A hydrophobic cavity poses a problem of fit: a binder has to displace water from a greasy interior while finding partners for the polar groups around the rim. Here the cavity belonged to an outer-membrane lipoprotein carrier protein from Nevskiaceae, and the binder was a 72-residue miniprotein. All structures and effects on binding described here were computed, and none was measured.

Target sequence: MKLRLFAALLGLASILPAHAEDPQTTLRKFVDGVQTLTADFSQVQSDEAGKVTGTSSGKIALSRPGKFRWTYEKPYAQLMVCDGKKIYLYDPDLAQVTVRSAEQALSGTPAALLSQKALLGDAYTLQDGGSENGASIVRLLPKSQDGDFKSIELWLSNGVPQRMRFHDQLGGKTDIRFTAIKTNPKIDAAQFSFTPPKGAEVVDGGG

Starting binder: RRRRLSILLVLAYHAIYQAIKKHPKNGKEYLKAFNILFFYFLDNYDDDDDDFFFYFFFFFSLQQKLYRLIDE

Structure prediction before any mutation:
């Protein structure tokens, strides 16, 4: 009797699928566990046929709530900084800074990156995407065809984003990979400050 | 109420793309306009919309394509 019960338990265990965490718990770990983050990123854009149409790379730093520094380095330099009050987009090749109030655009939290509300909220259905190389995949499927993206996929390892993919309204795909990821590092507050360089045109983008 | 910011951005992208193709010597001026339009569309964004960060990646992908067009 005990041997038959043991064999049945082993048989039952052998048919259980490898279980990834549910998508909401996976996202919760990121939101609750990561207050600051720095990373390098690479970005690959492709068209509907799968042809690579562009590549970019840069760095990102965030500090919850409401602060980020987003630097595109290659092929074309761009800098976006939110200091919690204003968002600046600096394009050095154009000698232009575009600025606006963050409070009117972001409700005080910068689209809370991968924010729990957006990722768990009314706009998207969360779906388990399985796992890959130790990362859990969370799929965000828009509830309405009026959404900004057809789908979004996030690779999360122990609450830390590794990769993002989204399908845009052009039928294209954007794939972003993060490397050199540091969670909860001390970040110099100056990283989230921006002063327009001398000679740059400052344009009010609203707000 | 939810606005379709990606649709507005895509429409602006196509208009700017065609303008650069027709008048390539004005390419940087058109790209300046694209950057301003992006910020203008943010002004109309619902403050409960939390997919904003993906929208930034999308904007930059389109902007990088416009830069490549200017460099051709």
């Amino acid at each position: 009797m005990k041997l038959r019960l043991f064999a049945a338990l082993l048989g039952l265990a052998s048919i259980l699928p490898a279980h990834a965490e549910d998508p909401q718990t996976t996202l919760r770990k990121f939101v609750d566990g990561v207050q600051t983050l720095t990373a390098d990123f690479s970005q690959v854009q492709s068209d509907e046929a799968g042809k690579v149409t562009g590549t970019s790379s840069g760095k990102i730093a965030l500090s919850r709530p409401g602060k980020f520094r987003w630097t595109y380095e290659k092929p074309y330099a761009q800098l976006m900084v939110c200091d919690g009050k204003k968002i600046y987009l600096y394009d050095p090749d154009l000698a232009q800074v575009t600025v606006r109030s963050a409070e009117q655009a972001l409700s005080g939290t910068p689209a809370a990156l991968l924010s729990q509300k957006a990722l768990l909220g009314d706009a998207y259905t969360l779906q388990d995407g399985g796992s890959e190389n130790g990362a859990s995949i969370v799929r965000l499927l828009p509830k309405s065809q009026d959404g900004d993206f057809k789908s979004i996929e996030l690779w999360l390892s122990n609450g830390v984003p590794q990769r993002m993919r989204f399908h845009d309204q052009l039928g294209g795909k954007t794939d972003i990979r993060f490397t050199a990821i540091k969670t909860n590092p001390k970040i110099d507050a100056a990283q989230f400050s921006f002063t327009p360089p001398k000679g740059a045109e400052v344009v009010d983008g609203g707000g | 109420r939810r606005r379709r910011l990606s649709i507005l951005l895509v429409l602006a992208y196509h208009a700017i793309y065609q303008a650069i193709k027709k008048h390539p010597k004005n390419g940087k001026e058109y790209l300046k306009a694209f950057n301003i339009l992006f910020f203008y569309f943010l002004d109309n964004y619902d403050d409960d919309d939390d997919d904003f960060f993906f929208y930034f990646f999308f904007f930059f992908s389109l902007q990088q394509k416009l830069y490549r067009l200017i460099d051709e």

In the starting model, the binder's third helix laid a run of phenylalanines against target residues such as Trp70, Met80 and Phe166. Its second helix ran past the target's Leu89 and Arg100, and its first reached the target loop bearing Asp148. Each round tested one or two swaps on the incumbent, the best design up to that point.

The first round tried K32E+Y45W, which was predicted to leave the incumbent by far the better binder. The binder's Lys32, in helix 2, had rested against target Leu94 and Gln96, while its loop residue Tyr45 only grazed target Asp148. The variant could not be placed reliably, so there were no new contacts to separate the charge reversal from the larger ring.

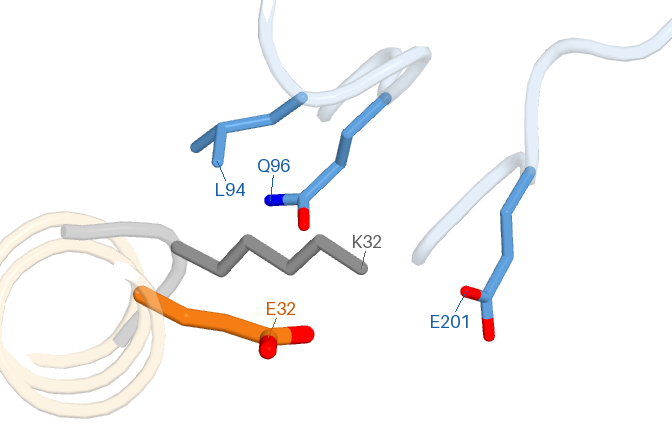
K32E beside target Leu94, Gln96 and Glu201, with the old side chain gray, the new one orange and target residues blue. Only one of the repeated predictions is pictured each time, with dashes for its possible hydrogen bonds; a bond that most other predictions lack is treated as absent in the text.

Q63Y on this target was a probable impairment. In helix 3, the binder's Gln63 had hydrogen-bonded to target Gln78. Tyrosine kept touching Gln78 but bonded to target Asp91 instead, while the binder's Tyr67 gave up Asp91 for Asp93. The two tyrosines may have been competing for one carboxylate.

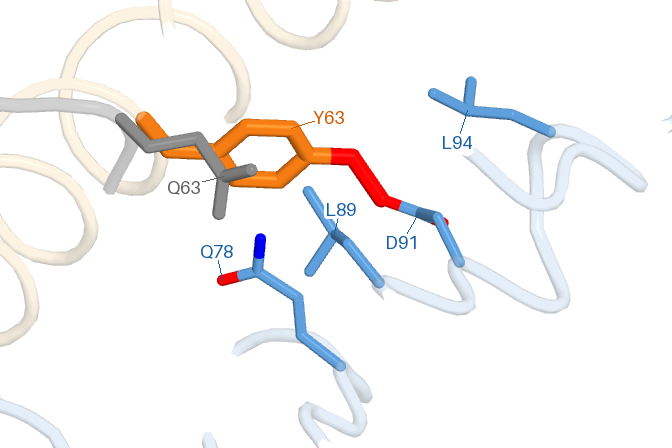
Q63Y with target Gln78, Leu89, Asp91 and Leu94.

With I7T+F53I, predicted affinity rose, and the variant became the incumbent. Ile7 in helix 1 had made no steady contact, and threonine just brushed target Asp148. In helix 3, isoleucine lay against target Trp70 as Phe53 had. A smaller hydrophobe may have fitted more comfortably, but the contacts changed too little to explain the gain or assign it to either swap.

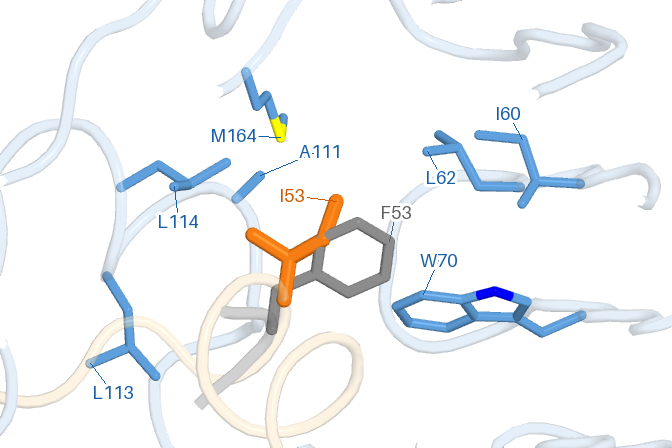
F53I amid target residues including Trp70, Leu113 and Met164.

Adopting L5Y+Q63Y would have left a much poorer binder, by prediction. Position 5, in helix 1, only skimmed target Asp148 with either side chain. Tyr63 again traded the hydrogen bond to target Gln78 for one to Asp91, and the binder's Tyr67 again moved to Asp93. The repetition supported the idea of competition, though Tyr5 could have added to the loss.

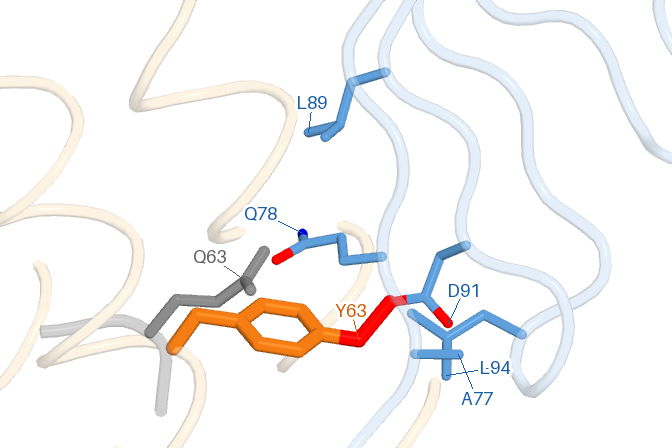
Q63Y near target Ala77, Gln78, Leu89, Asp91 and Leu94.

Y40T+D43A, both in helix 2, amounted to a likely setback. The binder's Tyr40 had covered target Gly205 and Gly206. Threonine kept the backbone hydrogen bond to Gly205 and added one from its hydroxyl, but lost that cover. Asp43 had been loosely near target Arg100, and alanine settled against Gly206. Glycines leave backbone exposed for a flat ring to lie on, so losing the tyrosine could have mattered, as could removing an acid near an arginine.

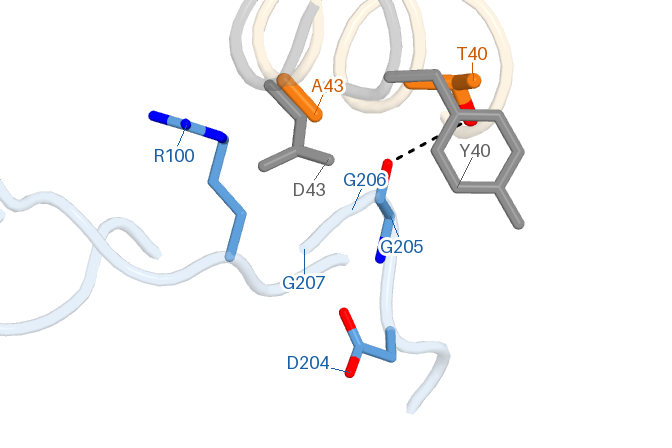
Y40T+D43A with target Arg100 and the stretch from Asp204 to Gly207.

With F56I, the computed affinity went up, and this swap was carried forward. Isoleucine in helix 3 touched the same target residues as phenylalanine had: Phe68, Trp70 and Met80. Its neighbors gained contacts, binder Phe52 reaching target Phe68 and binder Phe54 reaching target Leu140, although binder Phe39 exchanged target Met80 for Tyr88. Plausibly the ring had crowded this spot, and a compact hydrophobe let the helix seat better.

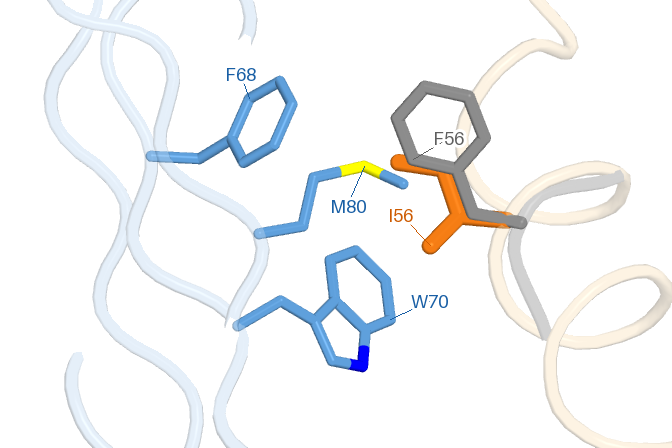
F56I against target Phe68, Trp70 and Met80.

Against S6I+F39Y, the incumbent was expected to remain the better binder. Ile6 kept serine's contact with target Asp148, added a backbone hydrogen bond to it and reached Asp168. In helix 2, Phe39 had nestled among target Ile87, Tyr88, Leu89 and residues 98 to 100. Tyrosine bonded to the backbones of Ile87 and Leu89, but lost close contact with Ile87 and Tyr88 and the backbone bond to Arg100. Accommodating a hydroxyl may have displaced the ring, though the swaps were not tested apart.

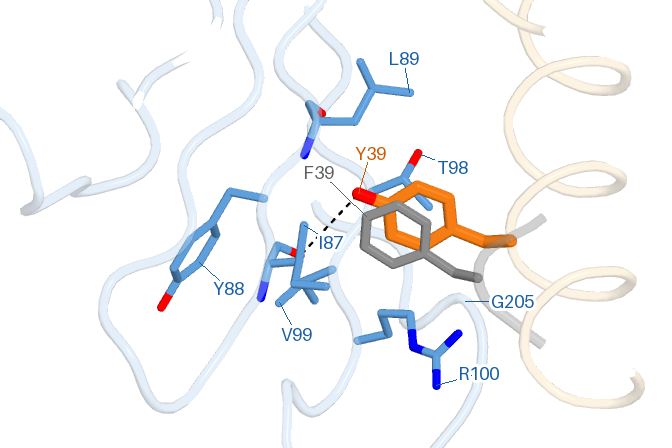
F39Y among target residues including Ile87, Leu89 and Arg100.

L31R+F52L was a probable step backward. Leu31 in helix 2 had scarcely reached target Leu94, whereas arginine touched it and formed salt bridges with Asp91 and Asp93. In helix 3, Leu52 retained target Leu106 but lost the Phe68 contact that phenylalanine had made. Exposed salt bridges often earn little because water competes for both charges, and these may not have repaid the lost hydrophobic contact.

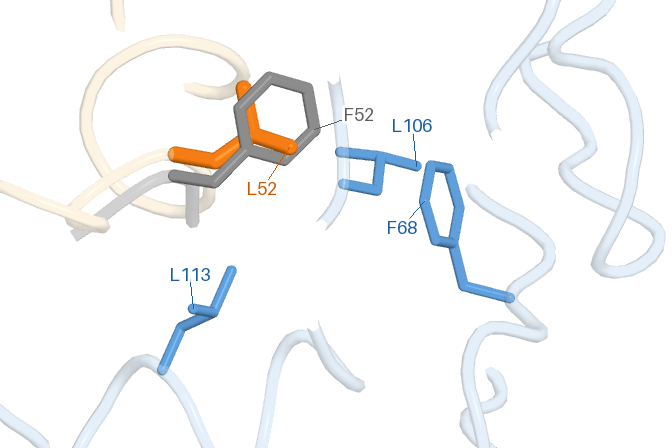
F52L with target Phe68, Leu106 and Leu113.

With R4S+Q64F, modelled affinity improved, giving a new incumbent. Near the binder's N-terminus, Arg4 had hovered by target Asp146 and Gly147, and serine hydrogen-bonded to Asp148. In helix 3, Gln64 had bonded to target Ser56 and the backbone of Tyr76. Phenylalanine surrendered those bonds but spread across Ser56, Tyr72, Pro75, Tyr76 and Gln78. Aromatic and proline rings make good partners for a phenyl group, which may explain the gain, although Ser4 could share the credit.

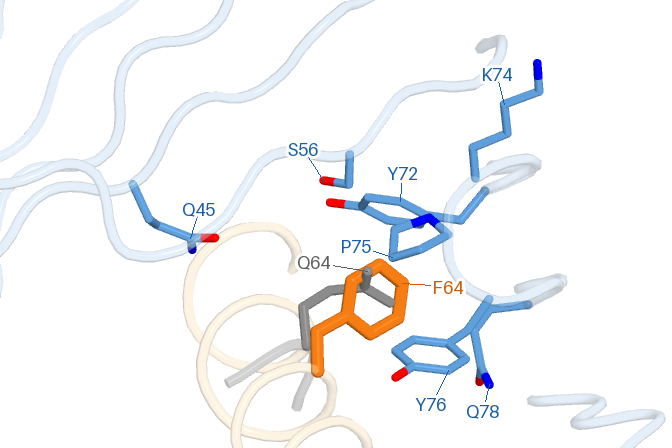
Q64F among target residues including Ser56, Tyr72, Pro75 and Tyr76.

Had Y13R+Y45W gone ahead, predicted binding would have been far weaker. The binder's Tyr13, in helix 1, had leaned on target Leu170, and Tyr45 by now lay against target Leu106. No trustworthy arrangement emerged for the variant. Both designs carrying Trp45 had ended this way, which cast suspicion on its bulk, but each also carried a change of charge.

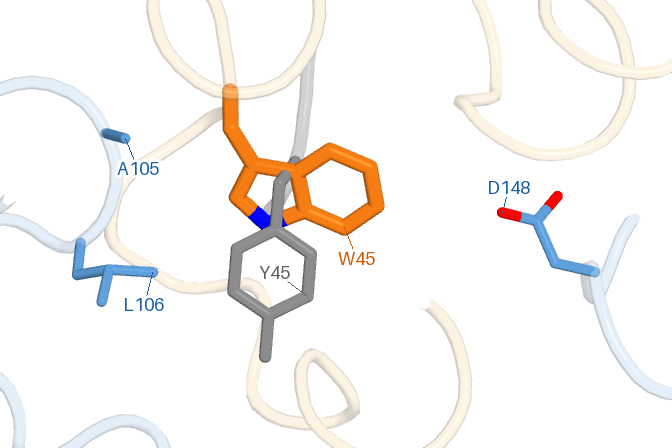
Y45W near target Ala105, Leu106 and Asp148, with the variant laid onto the earlier design's pose.

F59Y+F64L, both in helix 3, registered as a probable large impairment. Tyr59 met target Leu89 just as phenylalanine had, with no hydrogen bond seen for its hydroxyl. Leu64 kept target Pro75 and Tyr76 and picked up Gly54, but no longer reached Ser56, Tyr72 or Gln78. The binder shifted, and its Val10 and Tyr13 left target Leu170. Either an unpartnered hydroxyl or the missing ring might have unsettled it.

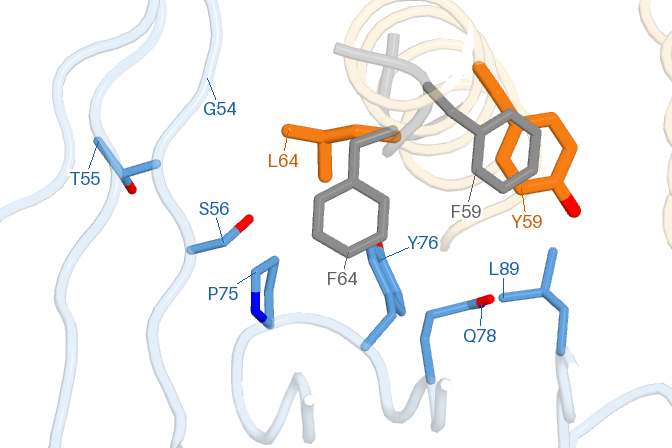
F59Y+F64L with target residues including Gly54, Pro75, Tyr76 and Leu89.

With Y45K+F52H, predicted affinity fell sharply. Lys45 exchanged tyrosine's contact with target Leu106 for a salt bridge to Asp148, an acid that the binder's Asp51 also approached. Phe52 had touched target Phe68, Leu106 and Ala111, but histidine held none of them steadily. Both swaps put polar groups in place of rings bordering Leu106, probably leaving that greasy patch poorly covered.

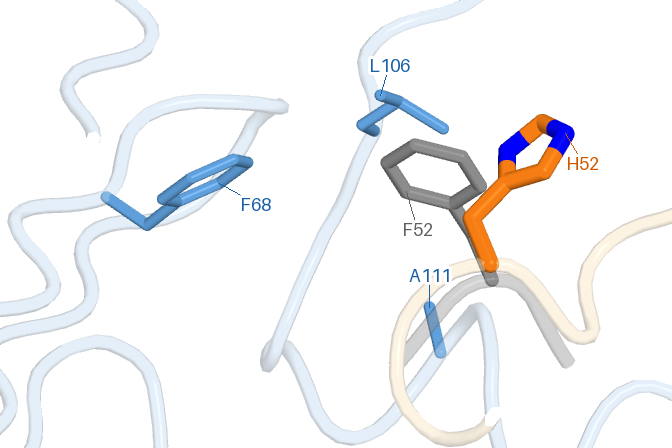
F52H with target Phe68, Leu106 and Ala111.

Faced with F52T, the incumbent stayed the stronger predicted binder by a wide margin. Threonine made no lasting contact where phenylalanine had spanned target Phe68, Leu106 and Ala111, and the binder's Phe39 lost its hold on target Tyr88 and its backbone bond to Arg100. This swap isolated position 52. Together with the leucine and histidine variants, it suggested a need for both size and hydrophobicity there.

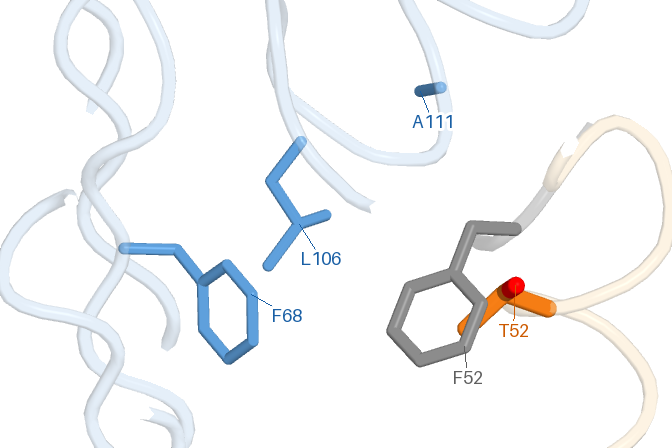
F52T with target Phe68, Leu106 and Ala111.

F60S on this target meant a probable loss. The ring in helix 3 had contacted target Tyr72, Gln78, Met80 and Leu89. Serine kept Tyr72 and hydrogen-bonded to Gln78, but could not reach Met80 or Leu89, and helix 1 lost its contacts with target Leu170. A new polar bond was apparently poor compensation for vacated hydrophobic space.

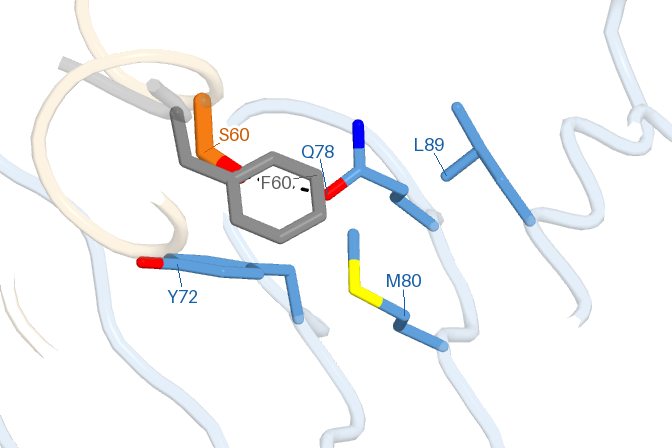
F60S with target Tyr72, Gln78, Met80 and Leu89.

With S6K, expected affinity dropped steeply. The binder's Ser6 had sat against target Asp148 and Gln169, hydrogen-bonding to both. Lysine formed a salt bridge with Asp148, but the binder moved: Ser4 and Thr7 lost their bonds to target Asp148 and Gln169, and Asp51 drew close to the like-charged Asp148. As the isoleucine variant had hinted, this position may have little room for a larger side chain.

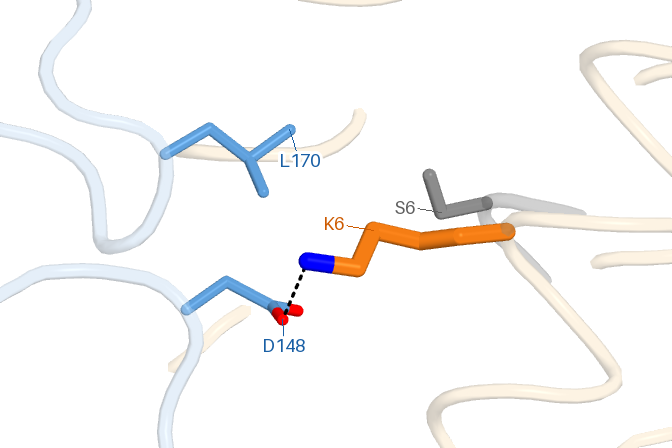
S6K near target Asp148 and Leu170, with the old binder laid onto the new pose.

Taking up D51E+D71H would have yielded a weaker binder, according to the prediction. At the start of helix 3, Asp51 had hydrogen-bonded to target Tyr124, whereas the longer glutamate touched Leu120 and came near the negative Asp148. At the helix's far end, His71 kept contact with target Tyr76 but lost aspartate's hydrogen bond to it. Either broken bond, or the charge repulsion, could have been responsible.

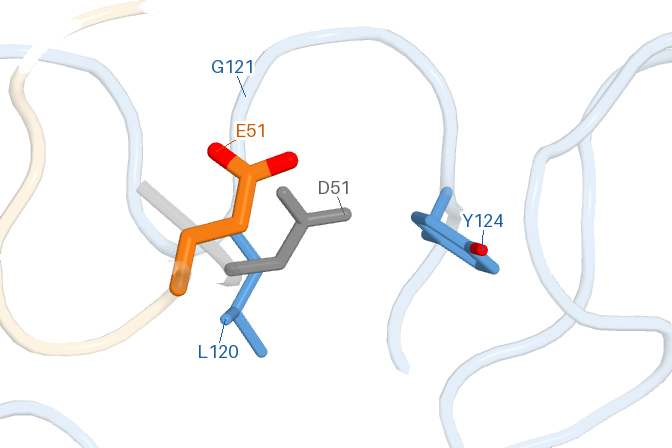
D51E with target Leu120, Gly121 and Tyr124.

The best design overall therefore carried R4S+I7T+F53I+F56I+Q64F. It was predicted to bind far better than the starting design, with a confidently modelled interface.

Final binder: RRRSLSTLLVLAYHAIYQAIKKHPKNGKEYLKAFNILFFYFLDNYDDDDDDFIFYIFFFFSLQFKLYRLIDE

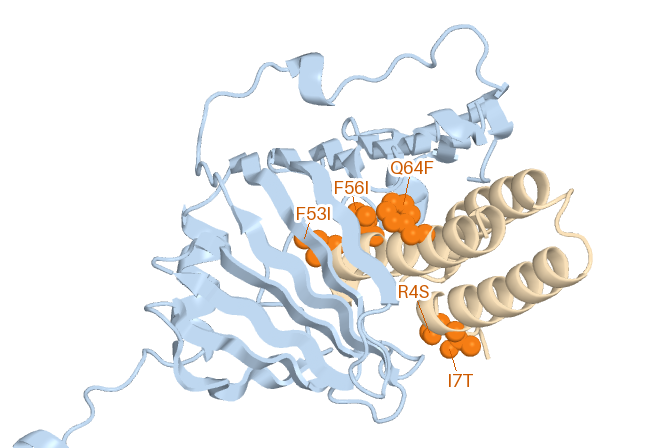
The whole final complex, with the target pale blue, the binder pale orange and side chains that differ from the start as orange spheres.

The predictions favored a hydrophobic third helix with side chains sized to their positions. Single swaps gave the firmest evidence: phenylalanine at binder position 52 against target Phe68 and Leu106, phenylalanine at 60 against Met80 and Leu89, and the smaller isoleucine at 56 beside Trp70. Paired swaps also supported isoleucine at 53, phenylalanine at 64 against target Tyr72 and Pro75, and phenylalanine over tyrosine at 39 and 59. The binder's Phe54, Phe57 and Phe58 completed the core but were never varied.

Around the rim, the models preferred serine at binder position 6 beside target Asp148 and glutamine at 63 facing target Gln78. More tentatively, they favored tyrosines at 13, 40 and 45, and aspartates at 51 and 71 bonding to target tyrosines. The changes to avoid, by these predictions, were polar replacements for core rings, tryptophan at 45, tyrosine at 63, and salt bridges gained at the expense of an existing close fit.